# A minibinder against the loops of Protein yippee-like

A leucine in a loop of the eukaryotic target, Protein yippee-like, lay at the center of this site, with side chains from the helices and loops of a 93-residue minibinder gathered around it. All structures and binding outcomes described here were computed rather than measured.

Target sequence: LVCLPTFHSYLPRSHRTYSCVHCRAHLARHEELISKSFQGSHGRAYLFNSVVNVGCGPAEQRLLLTGLHSVADIFCESCKTTLGWKYEQAFESSQKYKEGKFIIEMSHMVKENGWD

Starting binder sequence: SEKKEELKQLRINLYGIQYVLERNKIKNLSKKEKKRIKKLVKKALKLLKKKEQSEKEEKEIEKLAKEIFKSIKDTSIEIDEKEVREYMKEQEQ

Computed backbone of the complex, before any changes:
Amino acid sequence: LVCLPTFHSYLPRSHRTYSCVHCRAHLARHEELISKSFQGSHGRAYLFNSVVNVGCGPAEQRLLLTGLHSVADIFCESCKTTLGWKYEQAFESSQKYKEGKFIIEMSHMVKENGWD
Amino acid sequence: SEKKEELKQLRINLYGIQYVLERNKIKNLSKKEKKRIKKLVKKALKLLKKKEQSEKEEKEIEKLAKEIFKSIKDTSIEIDEKEVREYMKEQEQ
């Protein structure tokens, strides 16, 4: 059993990751995922504790269903496609757990590495 | 005043929730959860539509708002404030 080639292929050498759908730049590791149950403007979205290779636009106040927030749009640093947003501030106390966290819409990313 | 501005903003938020619920734009909540939220929003808006609120009514509004926002915490749909204000005028005619 130990000598079967297939056991080696599932060894956890690589992290499960998410990449930009357009340019395949690495965006986030699965271990940084906080929630899969968010709904963004264009469908399901994932909340991440941290992301990489993204740029932020200016923070702006926006009325979300969960109250007023200050958010900054985020985009892939490599290809400039829009990805989602970063929560800078939540004015409703029940929403403060989102501050500093990132939303990426599922339509803008693909699963890569380690998803076997 | 600060409180008055907070209640104004809350009123806008609650109409935004009602607007989106009536247009079936929330996909991550069950039908039962949506129905409950609709009832809570109606109750809070009834209090907020009054010209003045007593201290007891303000506390009830805050309690309702906390429960509403907790129920939709994973819903991050942006709403155009202009669209919501137009909806508000329509509802309060």

That leucine was target Leu65. The binder loop following helix 3 paired its backbone with target Leu63 and Leu65, and also with Gln39 in another target loop. Each step introduced one or more mutations into the parent sequence, meaning the best design up to that point, and was compared with it.

## The binder loops and their flanking helices

Step 1 put histidine in place of Lys25 and aspartate in place of Glu78. In the binder's loops, the Lys25 backbone had hydrogen-bonded to target Gln39, and Glu78 had rested against target Arg62 and Leu64. The variant scored below the parent and could not be placed reliably on the target, so neither mutation could be singled out.

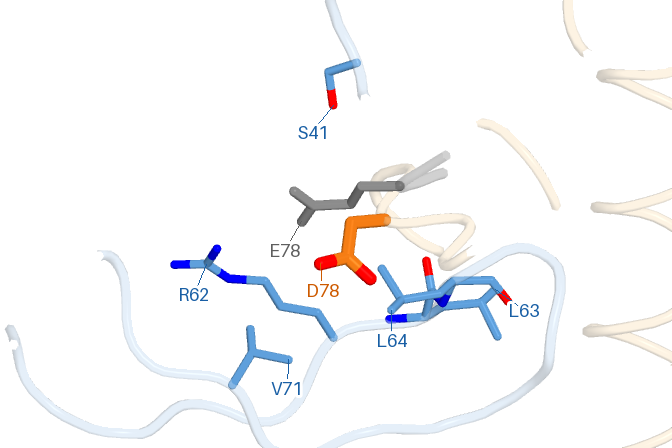
Aspartate (orange) in place of Glu78 (gray), overlaid on the parent's pose, with target residues including Arg62 and Leu64 in blue. Dashes in these pictures mark polar contacts in a single prediction; the text counts only contacts that most of the models share.

Step 2 combined threonine in place of Ile17 with glycine in place of Lys73. Ile17, on helix 1, had touched target Leu65, and the loop backbone at Lys73 had bonded to target Tyr97. Predicted affinity fell. No dependable model of the complex emerged to show which change mattered.

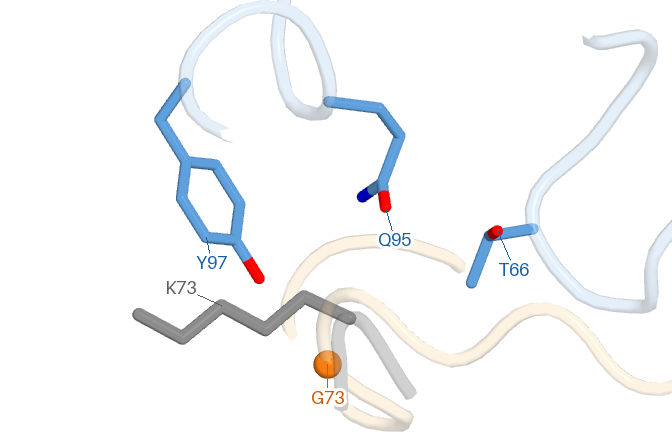
Glycine in place of Lys73, overlaid on the parent's pose near target Thr66, Gln95 and Tyr97.

Step 3 tried serine in place of Asn28, a loop residue that lay against target Gln39 and hydrogen-bonded to it and to the backbone of target Ser37. The mutation was predicted to be damaging. Its binding geometry was uncertain, but serine may have been too short to reach Ser37.

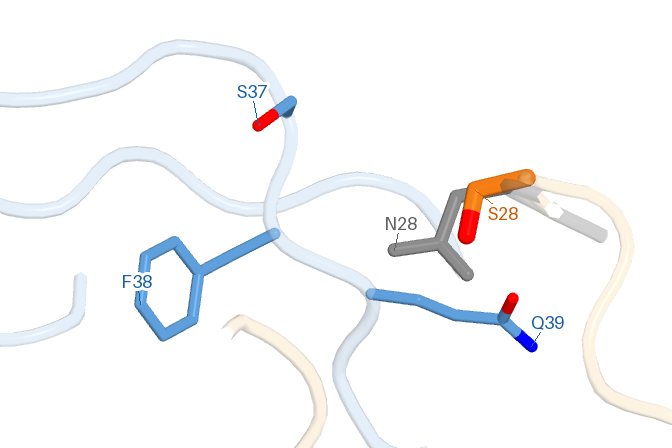
Serine in place of Asn28, overlaid on the parent's pose beside target Ser37, Phe38 and Gln39.

Step 4 introduced serine in place of Lys25, whose link to target Gln39 ran through its backbone. The modelled interaction got weaker. No reliable arrangement was found, and the old contact offered little explanation, since serine has the same backbone groups.

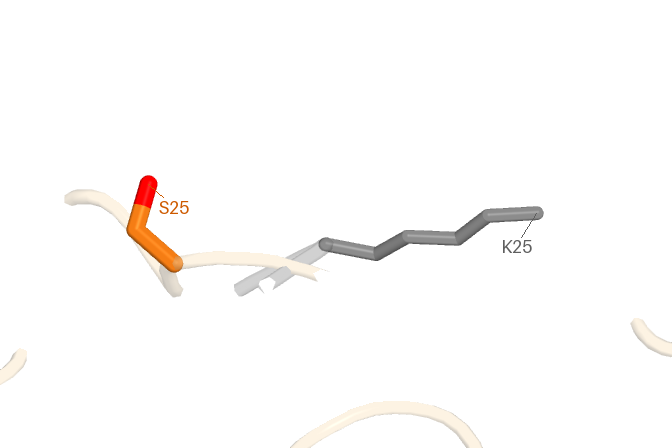
Serine in place of Lys25, overlaid on the parent's pose, with no target residue near enough to draw.

In step 5, tyrosine went in place of Lys66, a helix 3 residue without persistent target contact. This scored below the parent. Its placement was uncertain, and contacts did not account for the loss.

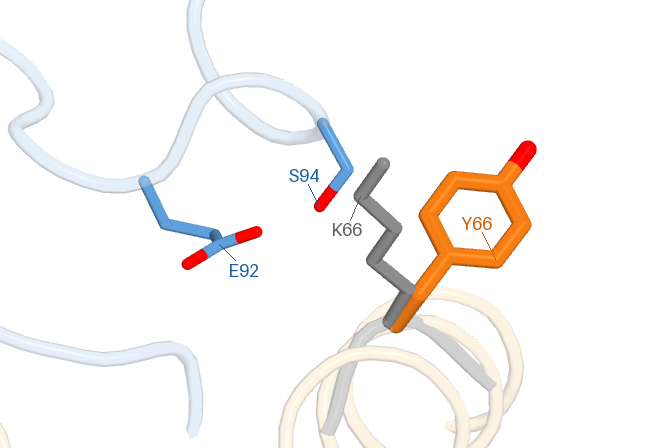
Tyrosine in place of Lys66, overlaid on the parent's pose near target Glu92 and Ser94.

Step 6 put arginine in place of Ile79, a loop residue that paired backbones with target Leu63 and leaned on Leu65. Predicted affinity dropped, and the starting design remained the parent. The complex could not be modelled with confidence, though a long, charged side chain plausibly suited these leucines poorly.

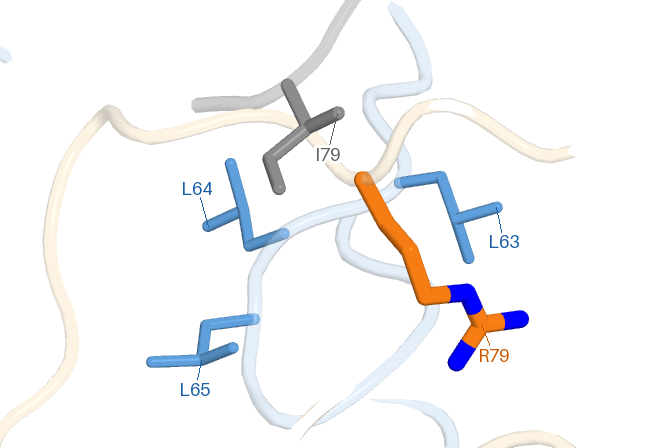
Arginine in place of Ile79, with target Leu63, Leu64 and Leu65.

## Around target Gln39 and Lys98

Step 7 tested histidine in place of Lys27, a loop residue that lay against target Gln39 and bonded to it through the backbone. The variant scored above the parent and replaced it. His27 made the same kinds of contact, which left the gain unexplained.

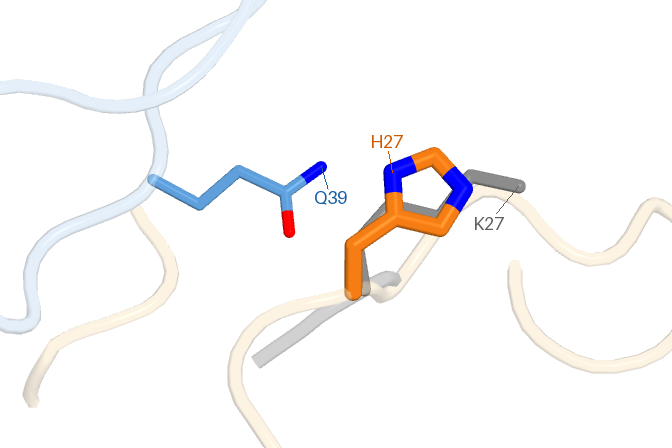
Histidine in place of Lys27, beside target Gln39.

Step 8 put methionine in place of His27, at that same contact with target Gln39. The modelled interaction got much weaker, and histidine stayed. No trustworthy pose was obtained. Since both lysine and histidine fared better, this position may have preferred a polar side chain.

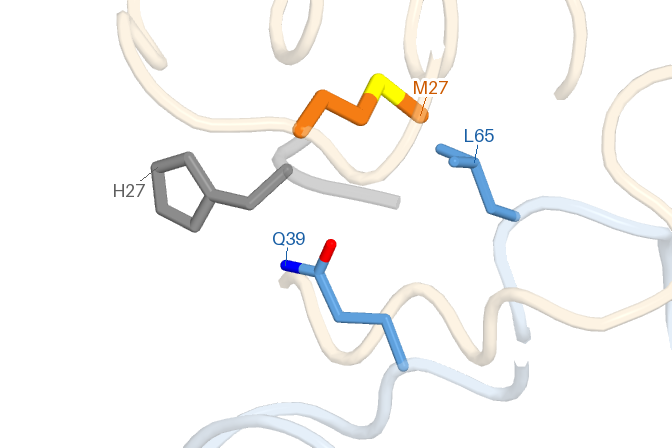
Methionine in place of His27, overlaid on the parent's pose near target Gln39 and Leu65.

Step 9 introduced aspartate in place of Ser76, a loop residue that paired backbones with target Gln39 and hydrogen-bonded to target Tyr87. Predicted affinity rose sharply, and the mutation was carried forward. Asp76 kept both bonds, added a hydrogen bond to target Thr66 and a salt bridge to Lys98, and fitted against Leu64, Thr66 and Tyr87. Binder Lys73 no longer rested on target Tyr97. The gain probably came from setting a negative carboxylate among hydroxyl donors and a positive lysine.

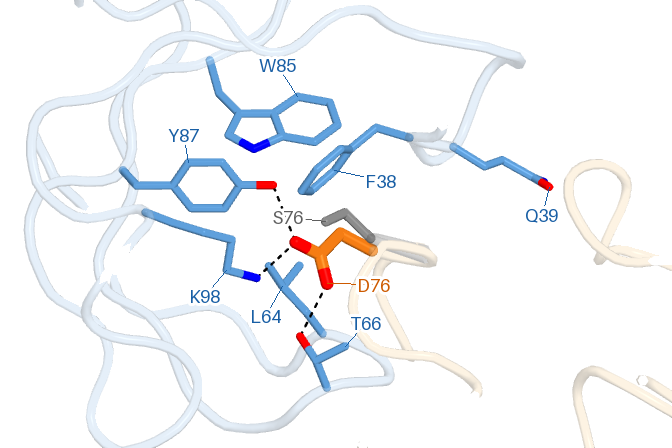
Aspartate in place of Ser76, among target Gln39, Leu64, Thr66, Tyr87 and Lys98.

Step 10 tried glycine in place of Lys73 on its own. The lysine now only grazed target Phe38, Thr66, Gln95, Tyr97 and Lys98. The variant scored below the parent. Glycine lost the faint Phe38 contact, and binder Ile77 came off target Gln39, although binder Asn13 gained bonds to the target backbone at Leu65 and Gly67, and binder Phe69 met target Thr66. Glycine's flexibility may have loosened the loop carrying Asp74 and Asp76.

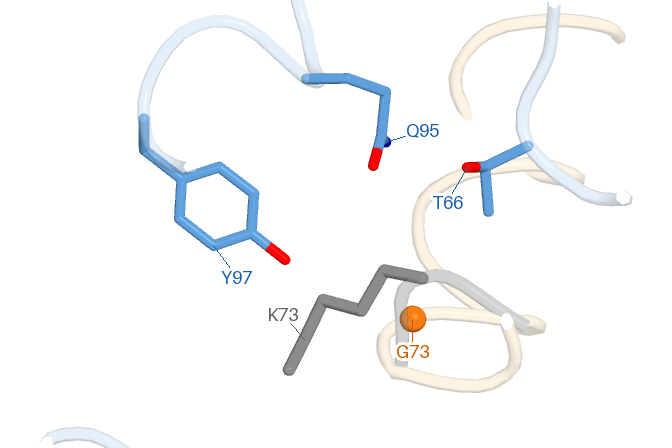
Glycine in place of Lys73, near target Thr66, Gln95 and Tyr97.

## The target's leucine patch

Step 11 put glutamine in place of Ile26, a loop residue in light contact with target Gln39 and Leu65. This was predicted to be severely damaging. Gln26 brushed only Gln39, and binder His27 stopped packing against that residue. These shifts seemed small for such a loss, so the nonpolar isoleucine may also have helped hold its own loop in shape.

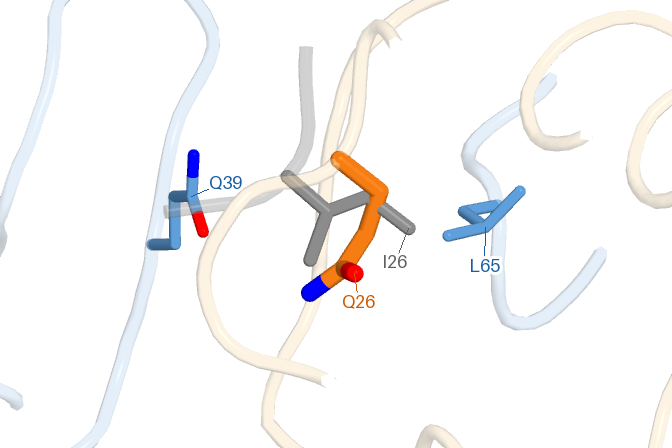
Glutamine in place of Ile26, with target Gln39 and Leu65.

Step 12 tested threonine in place of Ile79, which in this parent lay across target Leu63, Leu64 and Leu65. Predicted affinity fell. Thr79 kept the backbone pairing with Leu63 and added a hydrogen bond to that backbone, while binder Phe69 gained contact with target Thr66, but position 79 lost its packing on the leucines. Together with the arginine result, this suggested a need for nonpolar surface that an extra hydrogen bond could not meet.

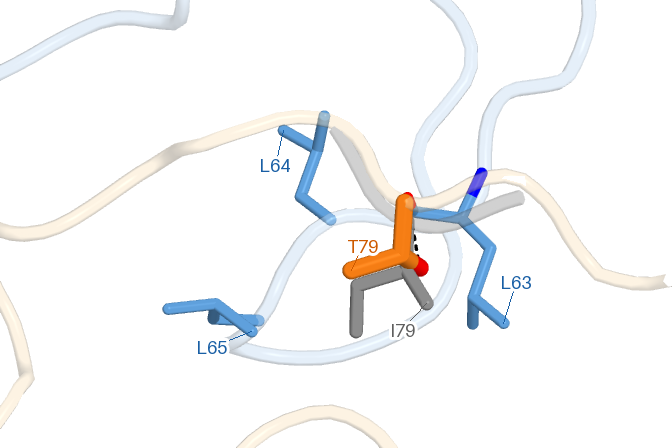
Threonine in place of Ile79, beside target Leu63, Leu64 and Leu65.

Step 13 changed helix 1, with leucine in place of Gln9 and threonine in place of Ile17. Gln9 had made no lasting target contact, while Ile17 had rested on target Leu65. The pair was predicted to be advantageous, and both entered the parent sequence. Leu9 settled against target Leu63 and Leu68, whereas Thr17 only skimmed Leu65. Binder Asn13 gained contact with target Leu63 and a bond to the Leu64 backbone. Binder Ile26 closed onto target Leu65 as binder Thr75 left it, and binder Ile77 left target Gln39. Wider coverage of the leucines was a plausible cause, but neither mutation was tested alone.

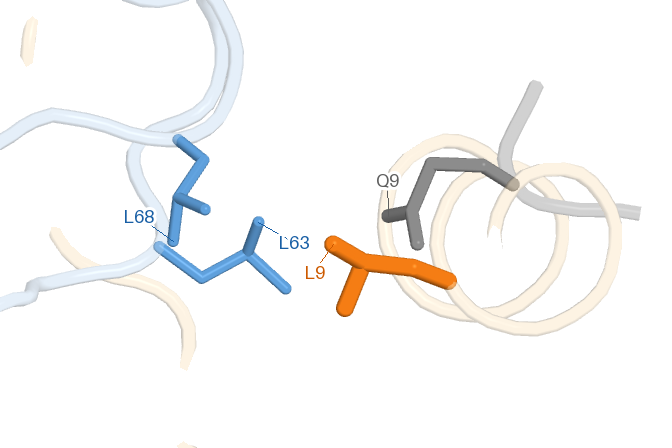
Leucine in place of Gln9, with target Leu63 and Leu68.

## The loop beside target Tyr97, and binder helix 1

Step 14 put glycine in place of Lys73 in the new parent, where the lysine still lightly touched target Phe38, Thr66, Gln95, Tyr97 and Lys98. The modelled interaction weakened. Glycine kept all those glancing contacts, so added loop flexibility seemed a likelier cause than any missing interaction.

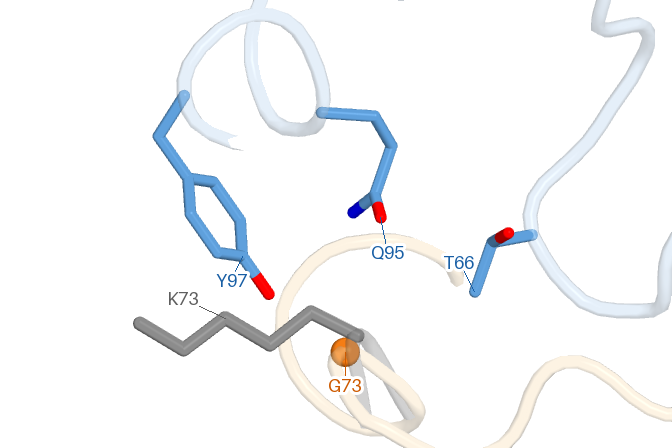
Glycine in place of Lys73, alongside target Thr66, Gln95 and Tyr97.

Step 15 paired glutamate in place of Lys25 with glycine in place of Lys73. The former lysine had bonded through its backbone to target Gln39, and the latter had skirted the surface around target Tyr97. The variant scored below the parent. Glu25 preserved the bond, while Gly73 lost the faint contacts with target Phe38 and Lys98. Because glycine alone had already scored lower, the glutamate's effect remained unclear.

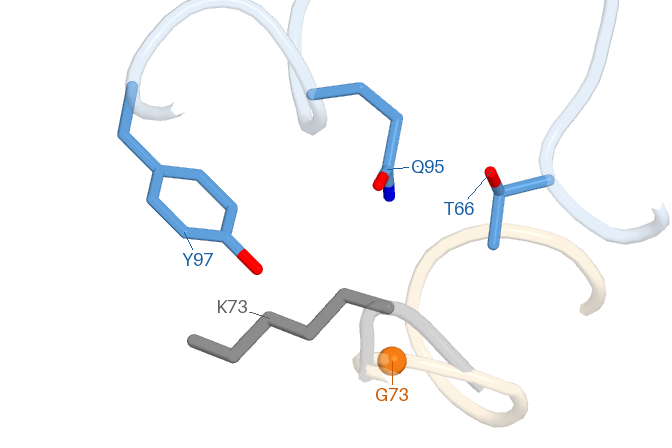
Glycine in place of Lys73, shown with target Thr66, Gln95 and Tyr97.

Step 16 tried threonine in place of Asn13, the helix 1 residue that touched target Leu63 and bonded to the Leu64 backbone. The mutation was predicted to be tolerated, scoring about level with the parent, which was kept. Thr13 only brushed the leucine patch, and binder Ile26 and Phe69 lost their packing on target Leu65, while binder Asn28 reached target Arg44. The asparagine's hydrogen bond thus appeared dispensable.

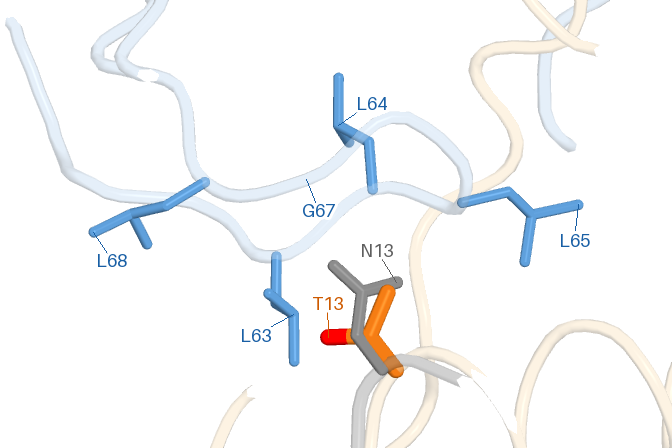
Threonine in place of Asn13, near target Leu63, Leu64, Leu65 and Gly67.

Step 17 introduced tryptophan in place of Asp74. This loop aspartate had hydrogen-bonded to target Ser37 and Tyr97, lain against Phe38 and paired backbones with Gln39. Predicted affinity fell steeply. Trp74 pressed against target Ser35, Phe38 and Tyr97 but made none of those bonds. Binder Asp76 gained contact with target Phe38, while binder Leu9 came off target Leu63 and binder Phe69 off target Leu65 and Gly67. The bulky ring probably broke the polar network and shifted the binder.

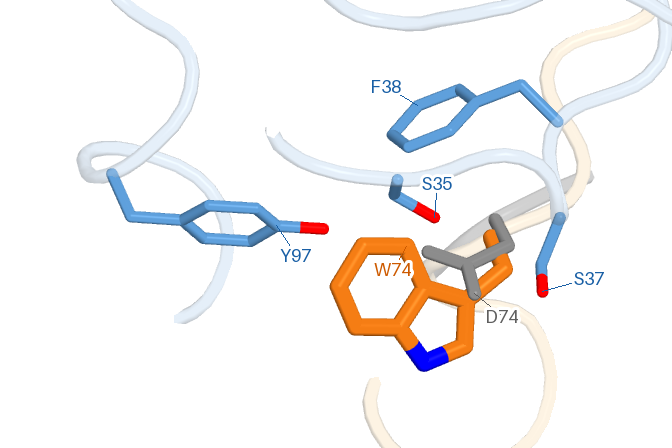
Tryptophan in place of Asp74, among target Ser35, Ser37, Phe38 and Tyr97.

Step 18 combined threonine in place of Asn13 with glutamate in place of Asp74. The asparagine had engaged target Leu63 and Leu64, and the aspartate target Ser37, Phe38, Gln39 and Tyr97. Predicted affinity was essentially unchanged, and neither mutation was retained. Glu74 kept the Gln39 pairing and Phe38 contact, rested on Ser37, and traded its side-chain bonds for one to target Ser35. Thr13 met target Leu65 as binder Ile26 left it, and the binder's His27 backbone bonded to target Arg44. Unlike tryptophan, glutamate may have been similar enough to preserve the loop's alignment.

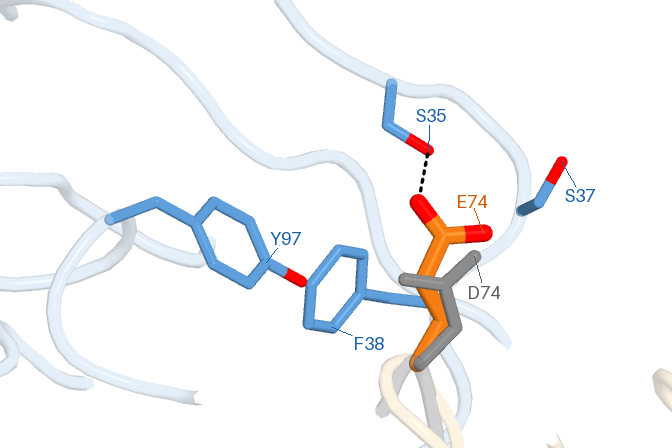
Glutamate in place of Asp74, among target Ser35, Ser37, Phe38 and Tyr97.

Step 19 put tyrosine in place of Glu6, a helix 1 residue with no consistent target contact. The variant scored about the same as the parent and was not adopted. Tyr6 hydrogen-bonded to target Glu92, but such a bond may have offered little over the bonds to water it replaced.

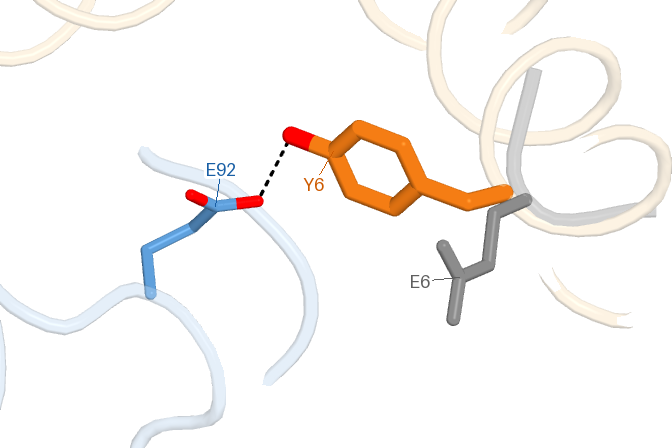
Tyrosine in place of Glu6, with target Glu92.

## The whole interface

The best design overall was the parent established in step 13: SEKKEELKLLRINLYGTQYVLERNKIHNLSKKEKKRIKKLVKKALKLLKKKEQSEKEEKEIEKLAKEIFKSIKDTDIEIDEKEVREYMKEQEQ

It carried leucine in place of Gln9, threonine in place of Ile17, histidine in place of Lys27 and aspartate in place of Ser76. It scored far above the starting design, and its interface was predicted with confidence.

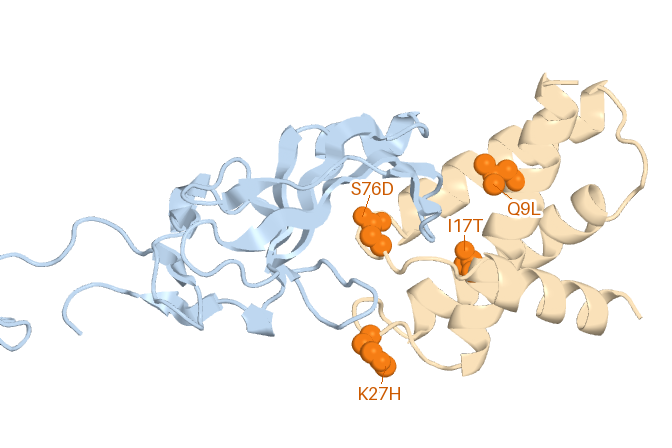
The final complex, with the target in pale blue, the binder in pale orange and the side chains that differ from the start as orange spheres.

The predictions favored nonpolar cover over target Leu63, Leu64, Leu65 and Leu68, supplied by binder Leu9, Val20, Ile26, Phe69, Ile72, Ile77 and Ile79, although Leu9 was only assessed together with Thr17. They also favored a loop that paired its backbone with the target, at binder positions 74 and 76 with Gln39 and at 77 and 79 with Leu65 and Leu63.

The clearest gain came from aspartate at binder position 76, facing target Thr66, Tyr87 and Lys98. Position 74 accepted aspartate or, alongside Thr13, glutamate. Beside target Gln39, the preferred binder residues among those tried were lysine at 25, histidine at 27 and asparagine at 28, while positions 6 and 13 on helix 1 allowed some variation.

The predictions most strongly disfavored glutamine at binder position 26, methionine at 27 and tryptophan at 74. They also went against polar or charged replacements at 79, tyrosine at 66 and glycine at 73, even though the lysines at those last two positions made little side-chain contact with the target.